An aspartate ended the target chain, placing a negative charge at one edge of the binding site. The target was a PilZ domain-containing protein from Pseudomonas, and the site consisted mostly of strands, with a few loop residues. The binder was a nanobody. Every structure and outcome described here was computed, and none was measured in an assay.

Target sequence: MSQTYQGTASVLLASRHLGVEPDECLNENVTVRLSESGTPTIARLEVDQPVQWPGHANHVEVRLPDGSVVKGVIVEINRQAEHAAWLTFSLDD

Starting nanobody: EVQLVESGGGLVKPGGSLRLSCAASGRTISSKTMAWFRQAPGKEREFVSAIKRWGETYYADSVKGRFTISRDNAKNSLYLQMNSLRAEDTAVYYCAASERSPFQFIPSNFDYWGQGTLVTVSS

Predicted complex (target, then binder):
Amino acid sequence: MSQTYQGTASVLLASRHLGVEPDECLNENVTVRLSESGTPTIARLEVDQPVQWPGHANHVEVRLPDGSVVKGVIVEINRQAEHAAWLTFSLDD
Amino acid sequence: EVQLVESGGGLVKPGGSLRLSCAASGRTISSKTMAWFRQAPGKEREFVSAIKRWGETYYADSVKGRFTISRDNAKNSLYLQMNSLRAEDTAVYYCAASERSPFQFIPSNFDYWGQGTLVTVSS
């Protein structure tokens, strides 16, 4: 059975590249939906509000209210409009 | 299929220590998220500690600094070192494993469970 989470979370979006200081954007109190995307090792994060993005974002961390962290390398980004986006990421389990 | 068997529970005085073990069989646990949960009488099963595939560890606030989770992949075993035990730590402790990367450390996100080992902390 696939897993989902819907509620508030902290969303850290980062640009992490070898030999370069990371560029990180922390977004607090974001309303999110997390789901499995086709396979158990790929997650989909949907946000329904504007968030701050670093240039060349390639990593995401989602911290849930219970302290759980869901994180990994971004696979695909879709920034549709001024206030909605989704991305998929490979879980760093 | 993974089978999990806990051991190491018992009676201990407040301030004492215990080390719980969870032996896994059937498959290796090196690629799985493993966790300890506990259930006190009349209460819901609650998260205690977890260790992810690459070794990152997580603890409930009530046990941070006192409990240490570890995994020995060569022995296919999970451990919980419990120090500075308190009466509130009295519970049946369960070992659990997940085939997937759980978003939350809640019982419904874990696929395999042991039968539990009783820890009693009493004077």
């Amino acid at each position: 059975m696939s897993q989902t989470y819907q509620g508030t979370a902290s969303v850290l979006l980062a640009s992490r590249h070898l030999g370069v200081e990371p560029d990180e954007c922390l977004n607090e109190n974001v309303t999110v939906r997390l789901s499995e995307s086709g396979t158990p090792t790929i997650a989909r994060l949907e946000v329904d509000q504007p968030v701050q993005w670093p240039g060349h974002a390639n990593h995401v961390e989602v911290r849930l209210p219970d302290g759980s962290v869901v994180k990994g390398v971004i696979v695909e980004i879709n920034r549709q409009a001024e206030h909605a986006a989704w991305l998929t990421f490979s879980l760093d389990d | 299929e993974v089978q999990l068997v806990e051991s190491g529970g018992g009676l201990v005085k407040p301030g004492g220590s215990l080390r719980l073990s969870c032996a896994a069989s059937g498959r290796t646990i090196s690629s799985k998220t493993m966790a300890w949960f506990r259930q006190a009488p009349g209460k819901e099963r609650e998260f205690v500690s977890a260790i992810k595939r690459w070794g990152e560890t997580y603890y409930a606030d009530s046990v941070k600094g006192r409990f240490t989770i570890s995994r020995d992949n060569a022995k296919n075993s999970l451990y919980l070192q419990m120090n500075s035990l308190r009466a509130e730590d009295t519970a049946v402790y369960y070992c659990a494993a997940s085939e997937r990367s759980p978003f939350q450390f809640i019982p419904s996100n874990f696929d395999y469970w042991g039968q539990g080992t009783l820890v009693t902390v009493s004077s």

Residues are numbered sequentially along each chain, not by an antibody scheme. In the starting model, the nanobody's CDR2 loop met the target's Val69, Lys71 and terminal Asp93, while CDR3 lay across the strands. Each candidate was made from the best design so far, the incumbent, and compared with it. Its mutations were carried forward only if it displaced the incumbent.

The first candidate changed glutamate 56 to isoleucine in CDR2 and phenylalanine 103 to tyrosine in CDR3. Glu56 had formed a salt bridge with the target's Lys71. Phe103 had nestled among target residues Gln3, Thr4, Leu34, Ser35, Ala43 and Val70, with its backbone hydrogen-bonded to Gln3. The pair was inferior by the score, and no reliable pose emerged. Losing the charge pair or pushing a hydroxyl against nonpolar side chains could each have been responsible.

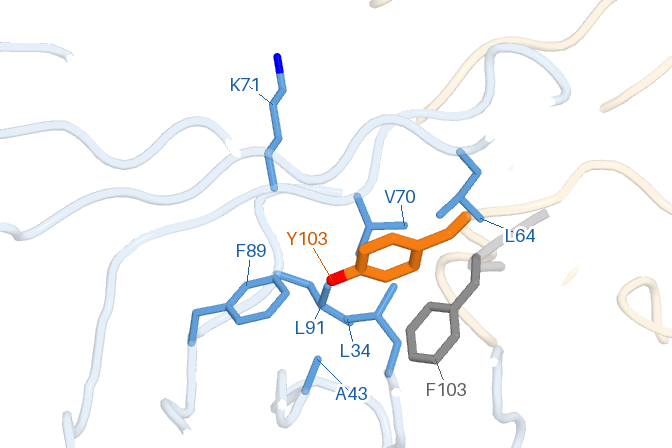
Phenylalanine 103 (gray) to tyrosine (orange), overlaid on the incumbent's pose, with target residues including Leu34, Ala43 and Val70 in blue. These views use one predicted model apiece and draw its polar contacts as dashes; only those that persist from model to model count as bonds in the text.

The second candidate changed proline 102 to asparagine, at a CDR3 position that only grazed the target's Gln3. This mutation was expected to hurt. The complex could not be modelled with confidence, but so light a contact suggested that proline mattered for another reason, perhaps because its ring restrained the backbone of the loop.

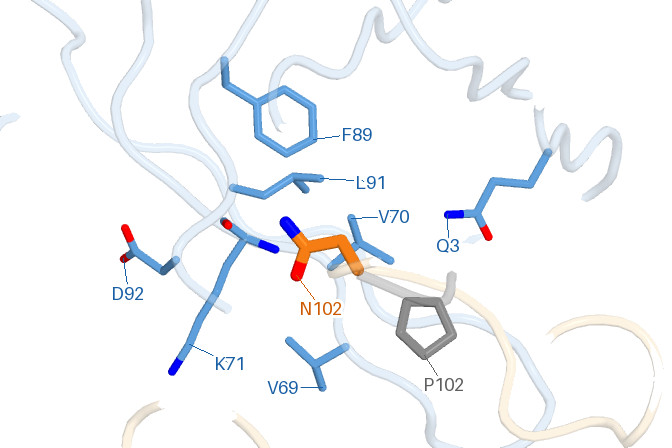
Proline 102 to asparagine, overlaid on the incumbent's pose, near the target's Gln3, Val70 and Leu91.

Further along CDR3, phenylalanine 105 to leucine replaced a ring that had rested on the target's Ser68. The candidate was about level with the incumbent, which stayed. Leu105 only brushed the target's Asp66 and Ser68, so the ring's closer packing had apparently contributed little.

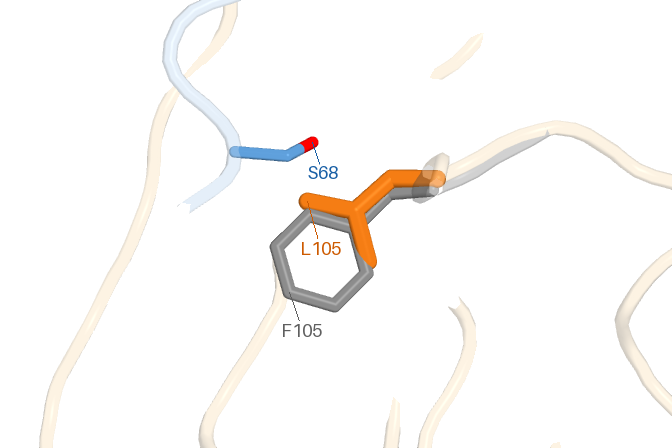
Phenylalanine 105 to leucine, beside the target's Ser68.

Next came arginine 100 to lysine in CDR3. The arginine had made a salt bridge with the target's Glu36 and a hydrogen bond to the backbone of its Met1. Lysine was inferior by the score and left the pose uncertain. Positive charge alone seemed insufficient, plausibly because arginine's broad guanidinium group can span neighboring partners more easily than lysine's amine.

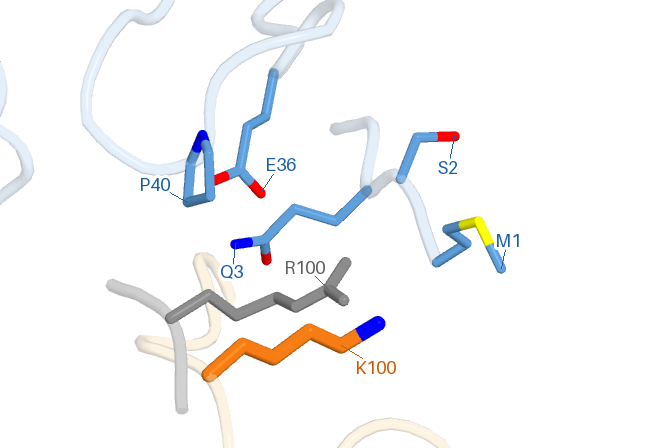
Arginine 100 to lysine, with the target's Met1, Gln3 and Glu36.

In CDR2, tryptophan 54 to tyrosine put a smaller aromatic ring where the indole had leaned on the target's Asp93. The mutation was expected neither to help nor to hurt, and it was not kept. No dependable pose showed what the tyrosine touched, though the tie suggested that the indole offered nothing special.

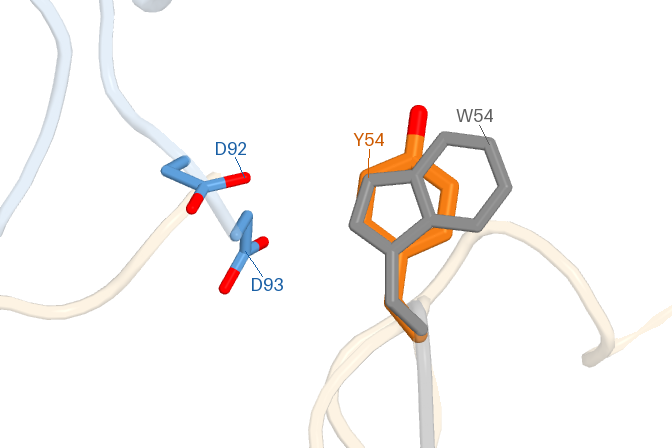
Tryptophan 54 to tyrosine, near the target's Asp92 and Asp93.

Serine 30 to glycine removed a CDR1 side chain that had no lasting contact with the target. The score barely distinguished the two designs, and the incumbent remained. The candidate's placement was uncertain, but a neutral result was consistent with a position outside the interface.

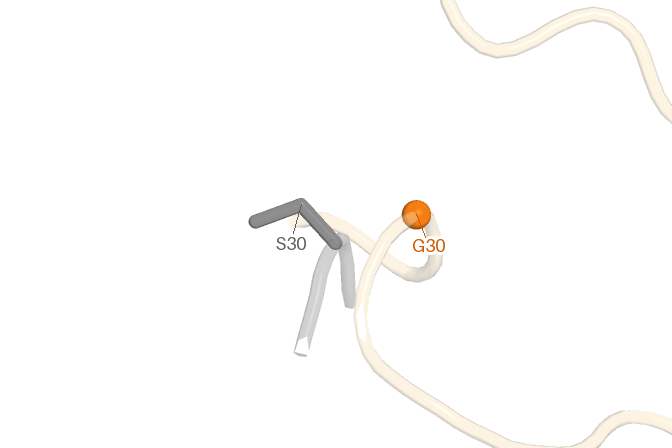
Serine 30 to glycine, with no target residue close enough to be drawn.

The seventh candidate combined lysine 52 to leucine in CDR2 with phenylalanine 103 to tryptophan. Lys52 had hydrogen-bonded to the backbone of the target's Val69, and Phe103 had occupied the target patch around Leu34 and Val70. Together the mutations were expected to hurt, and they yielded no trustworthy pose. A leucine side chain cannot donate a hydrogen bond, and tryptophan may have been too bulky, but the effects could not be separated.

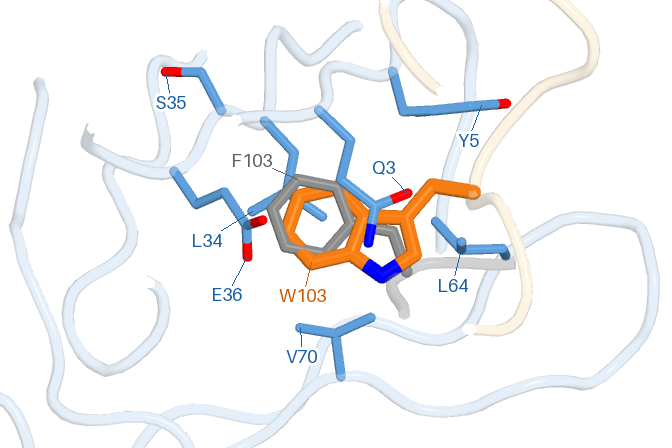
Phenylalanine 103 to tryptophan, among the target's Gln3, Leu34, Ser35 and Val70.

Another pair changed arginine 53 to tyrosine in CDR2 and serine 101 to tyrosine in CDR3. Arg53 had lain against the target's Asp93. Ser101 had touched the target's Leu91 and Asp93, hydrogen-bonding to that aspartate and, through its own backbone, to Gln3. By the score, this candidate was inferior. Its contacts could not be established. A large ring may have crowded the serine's place, or removing a positive charge near the acidic chain end may have been costly.

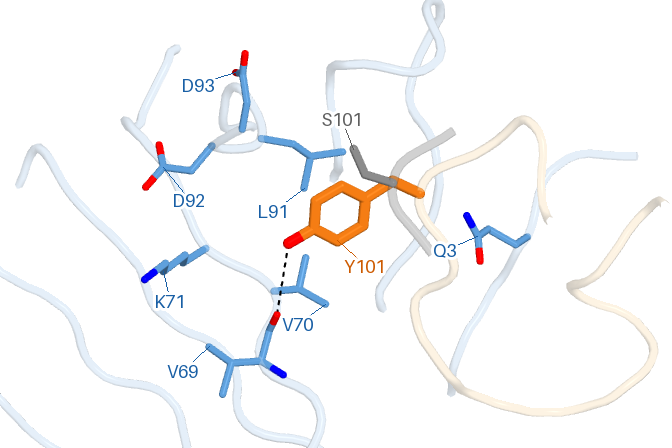
Serine 101 to tyrosine, with the target's Gln3, Leu91 and Asp93.

Serine 101 to lysine was then paired with glutamine 104 to histidine, both in CDR3. The serine had sat against the target's Leu91 and Asp93, and the glutamine against its Tyr5 and Leu64. The combination was expected to hurt, and its binding geometry was unresolved. Although lysine's charge complemented the aspartate, its length may have suited the space poorly. Equally, histidine's rigid ring may have failed to reproduce the glutamine's fit.

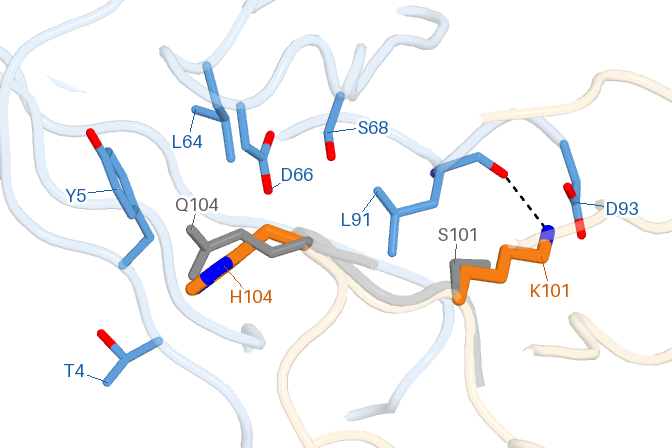
Serine 101 to lysine and glutamine 104 to histidine, with the target's Tyr5, Leu64, Leu91 and Asp93.

The tenth candidate changed tryptophan 54 to arginine and serine 101 to valine. Both old residues had touched the target's Asp93, the tryptophan by packing and the serine by a hydrogen bond as well. This design was superior by the score and became the incumbent, carrying both mutations forward.

Arg54 still lay against the target's Asp93, but added a backbone-to-backbone hydrogen bond with it and a salt bridge with Asp92. Val101 gave up the serine's hydrogen bond to Asp93, while keeping the backbone bond to Gln3 and the packing against Leu91 and Asp93. Nearby, the binder's Arg53 gained a salt bridge with Asp93, and its Phe103 reached Leu91. Arginine probably suited the acidic chain end, and compact, nonpolar valine the leucine, although neither mutation was tested alone.

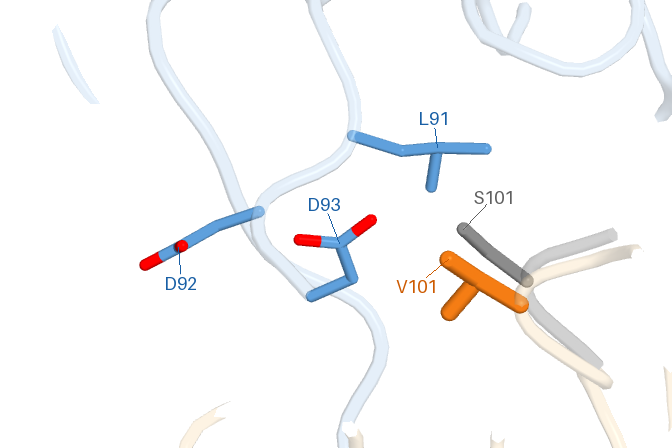
Serine 101 to valine, beside the target's Leu91, Asp92 and Asp93.

On this new background, serine 108 to glycine altered a CDR3 residue with no persistent target contact. The result was essentially a tie by the score, so serine stayed. Glycine did not engage the target either, and any added flexibility seemed to matter little.

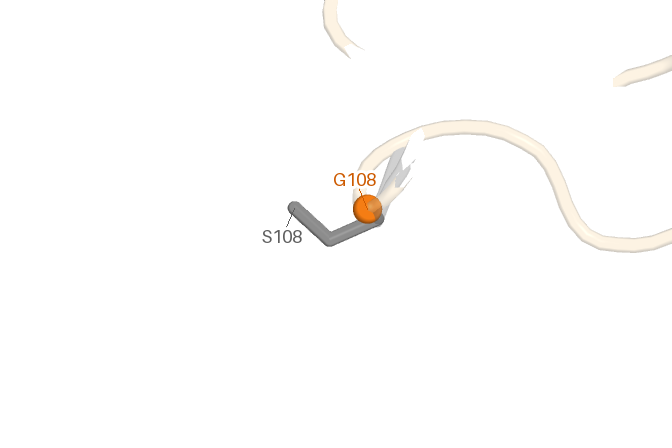
Serine 108 to glycine, with no target residue within drawing range.

Phenylalanine 110 to tyrosine added a hydroxyl to another CDR3 residue that had made no regular contact with the target. The mutation was expected to help greatly, and this candidate took over as the incumbent. Tyr110 itself still had no steady partner on the target. Elsewhere, the binder's Lys52 now pressed against the target's Asp93, and its Arg100 against Gln3 and Glu36. The tyrosine may have settled the loop in a more favorable shape, but the contacts did not directly explain so large a gain.

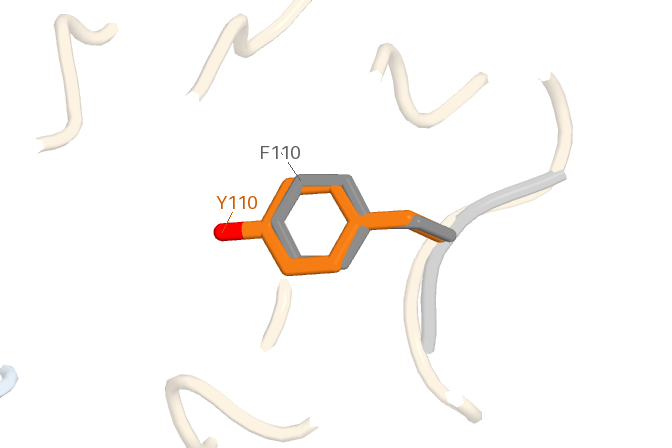
Phenylalanine 110 to tyrosine, with no target residue near enough to appear.

Phenylalanine 103 to glycine removed a side chain altogether. In the incumbent, Phe103 touched the target's Gln3, Thr4, Leu34, Ser35, Val70 and Leu91, and its backbone hydrogen-bonded to Gln3 and Ser68. The candidate was far inferior by the score and could not be placed reliably. Glycine probably left the hydrophobic patch uncovered and loosened the backbone that made those bonds.

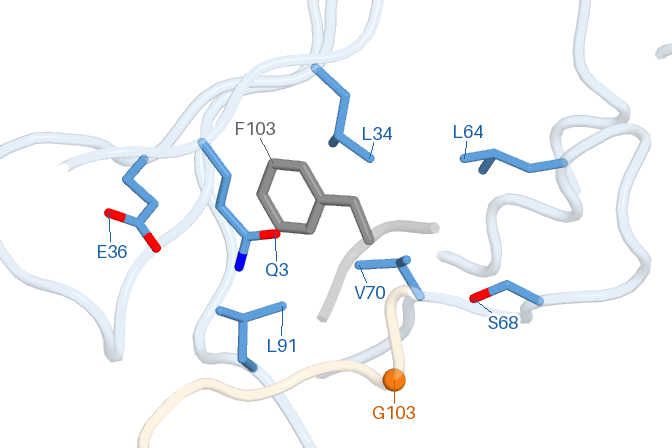
Phenylalanine 103 to glycine, overlaid on the incumbent's pose, with the target's Gln3, Leu34, Val70 and Leu91.

The next candidate joined arginine 100 to asparagine with glutamine 104 to lysine. Arg100 had bonded to the target's Met1 and Glu36 while lying along Gln3, and Gln104 had rested on the target's Tyr5 and Leu64. These mutations were expected to hurt badly, and no convincing pose was found. Short, neutral asparagine could not preserve the salt bridge, and lysine may have brought an unwelcome charge to a largely nonpolar surface. Their shares of the loss remained unknown.

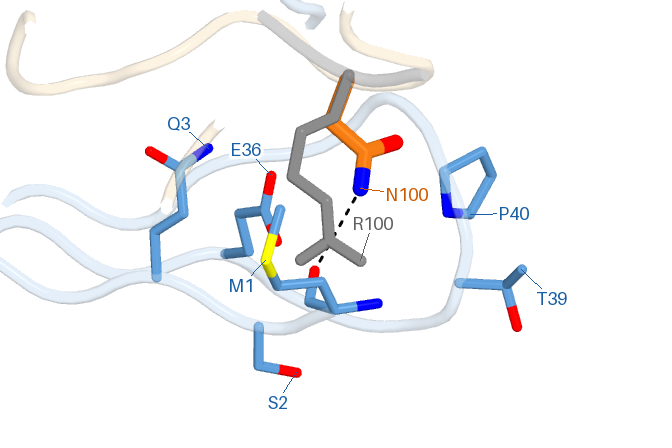
Arginine 100 to asparagine, near the target's Met1, Gln3 and Glu36.

Phenylalanine 103 to methionine substituted a flexible hydrophobic chain for the ring that covered the target's Leu34, Val70 and Leu91. By the score, it was far inferior to the incumbent. Met103 kept the backbone hydrogen bonds and much of the packing, and it reached the target's Glu36, but it no longer touched Thr4 or Leu91. The binder's Arg100 also lost its packing against Glu36, while its Asn109 gained contact with Gln3. Hydrophobicity alone appeared inadequate here, and the ring's flat, rigid shape probably mattered.

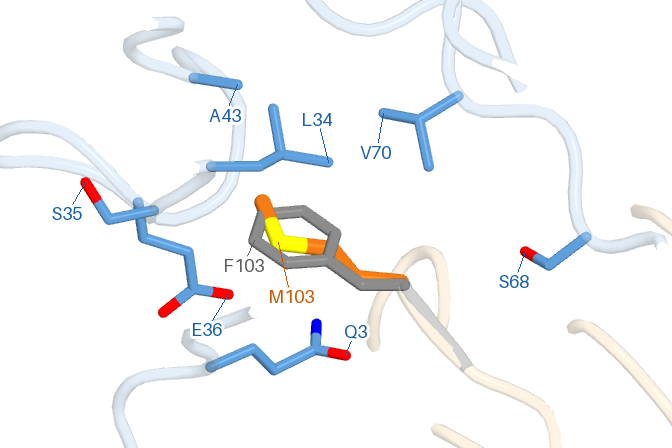
Phenylalanine 103 to methionine, among the target's Gln3, Leu34, Glu36 and Val70.

Arginine 54 to tyrosine was tried together with valine 101 to methionine. Arg54 had engaged the target's Asp92 and Asp93, and Val101 its Gln3, Leu91 and Asp93. The pair was expected to hurt severely. Tyr54 still lay against Asp93 but lacked the salt bridge and backbone hydrogen bond, whereas Met101 retained valine's contacts. The binder's Tyr58 and Gln104 also lost their packing against the target's Val69 and Leu64, respectively. The missing polar bonds offered a likely explanation, though the longer methionine might also have shifted the binder.

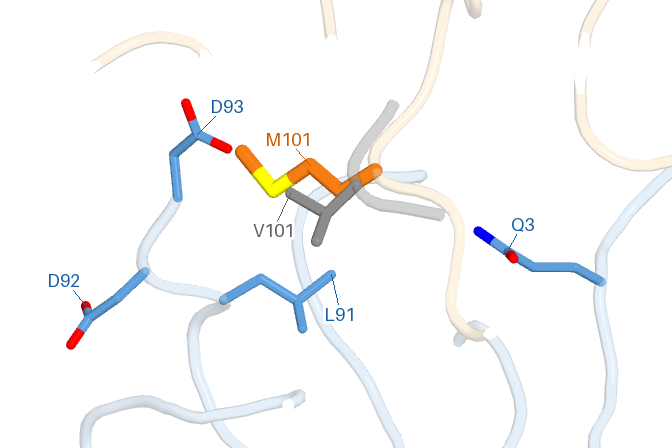
Valine 101 to methionine, with the target's Gln3, Leu91, Asp92 and Asp93.

The best design overall was the twelfth candidate, which carried tryptophan 54 to arginine, serine 101 to valine and phenylalanine 110 to tyrosine. It was far superior to the starting nanobody by the score, and its interface was predicted with confidence.

Final nanobody: EVQLVESGGGLVKPGGSLRLSCAASGRTISSKTMAWFRQAPGKEREFVSAIKRRGETYYADSVKGRFTISRDNAKNSLYLQMNSLRAEDTAVYYCAASERVPFQFIPSNYDYWGQGTLVTVSS

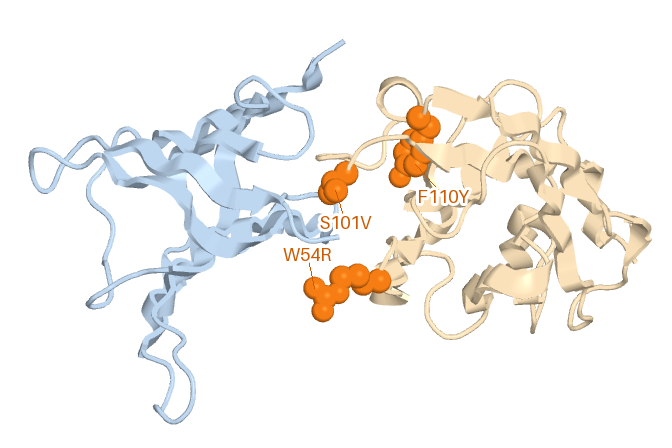
The whole final complex, with the target in pale blue, the binder in pale orange and the side chains that differ from the start as orange spheres.

Against this target, the predictions favored a CDR3 anchored by phenylalanine at position 103, with its ring on the target's Leu34, Val70 and Leu91 and its backbone bonded to Gln3 and Ser68. They favored arginine at binder position 100, linking the target's Met1 and Glu36, and proline at 102. Tyrosine at 110 was strongly preferred, apparently for an indirect reason. Facing the target's acidic Asp92 and Asp93, the preferred binder offered a basic CDR2 with Lys52, Arg53 and Arg54, together with a compact valine at 101. It also retained Glu56 opposite the target's Lys71 and Gln104 on Tyr5 and Leu64, although neither was varied alone.

The mutations tried at binder positions 30, 105 and 108 made little difference. The predictions argued against glycine or methionine at 103, lysine at 100 and asparagine at 102. Less firmly, because the evidence came from paired mutations, they also disfavored larger rings at 103, long or bulky side chains at 101, and the loss of positive charge from CDR2.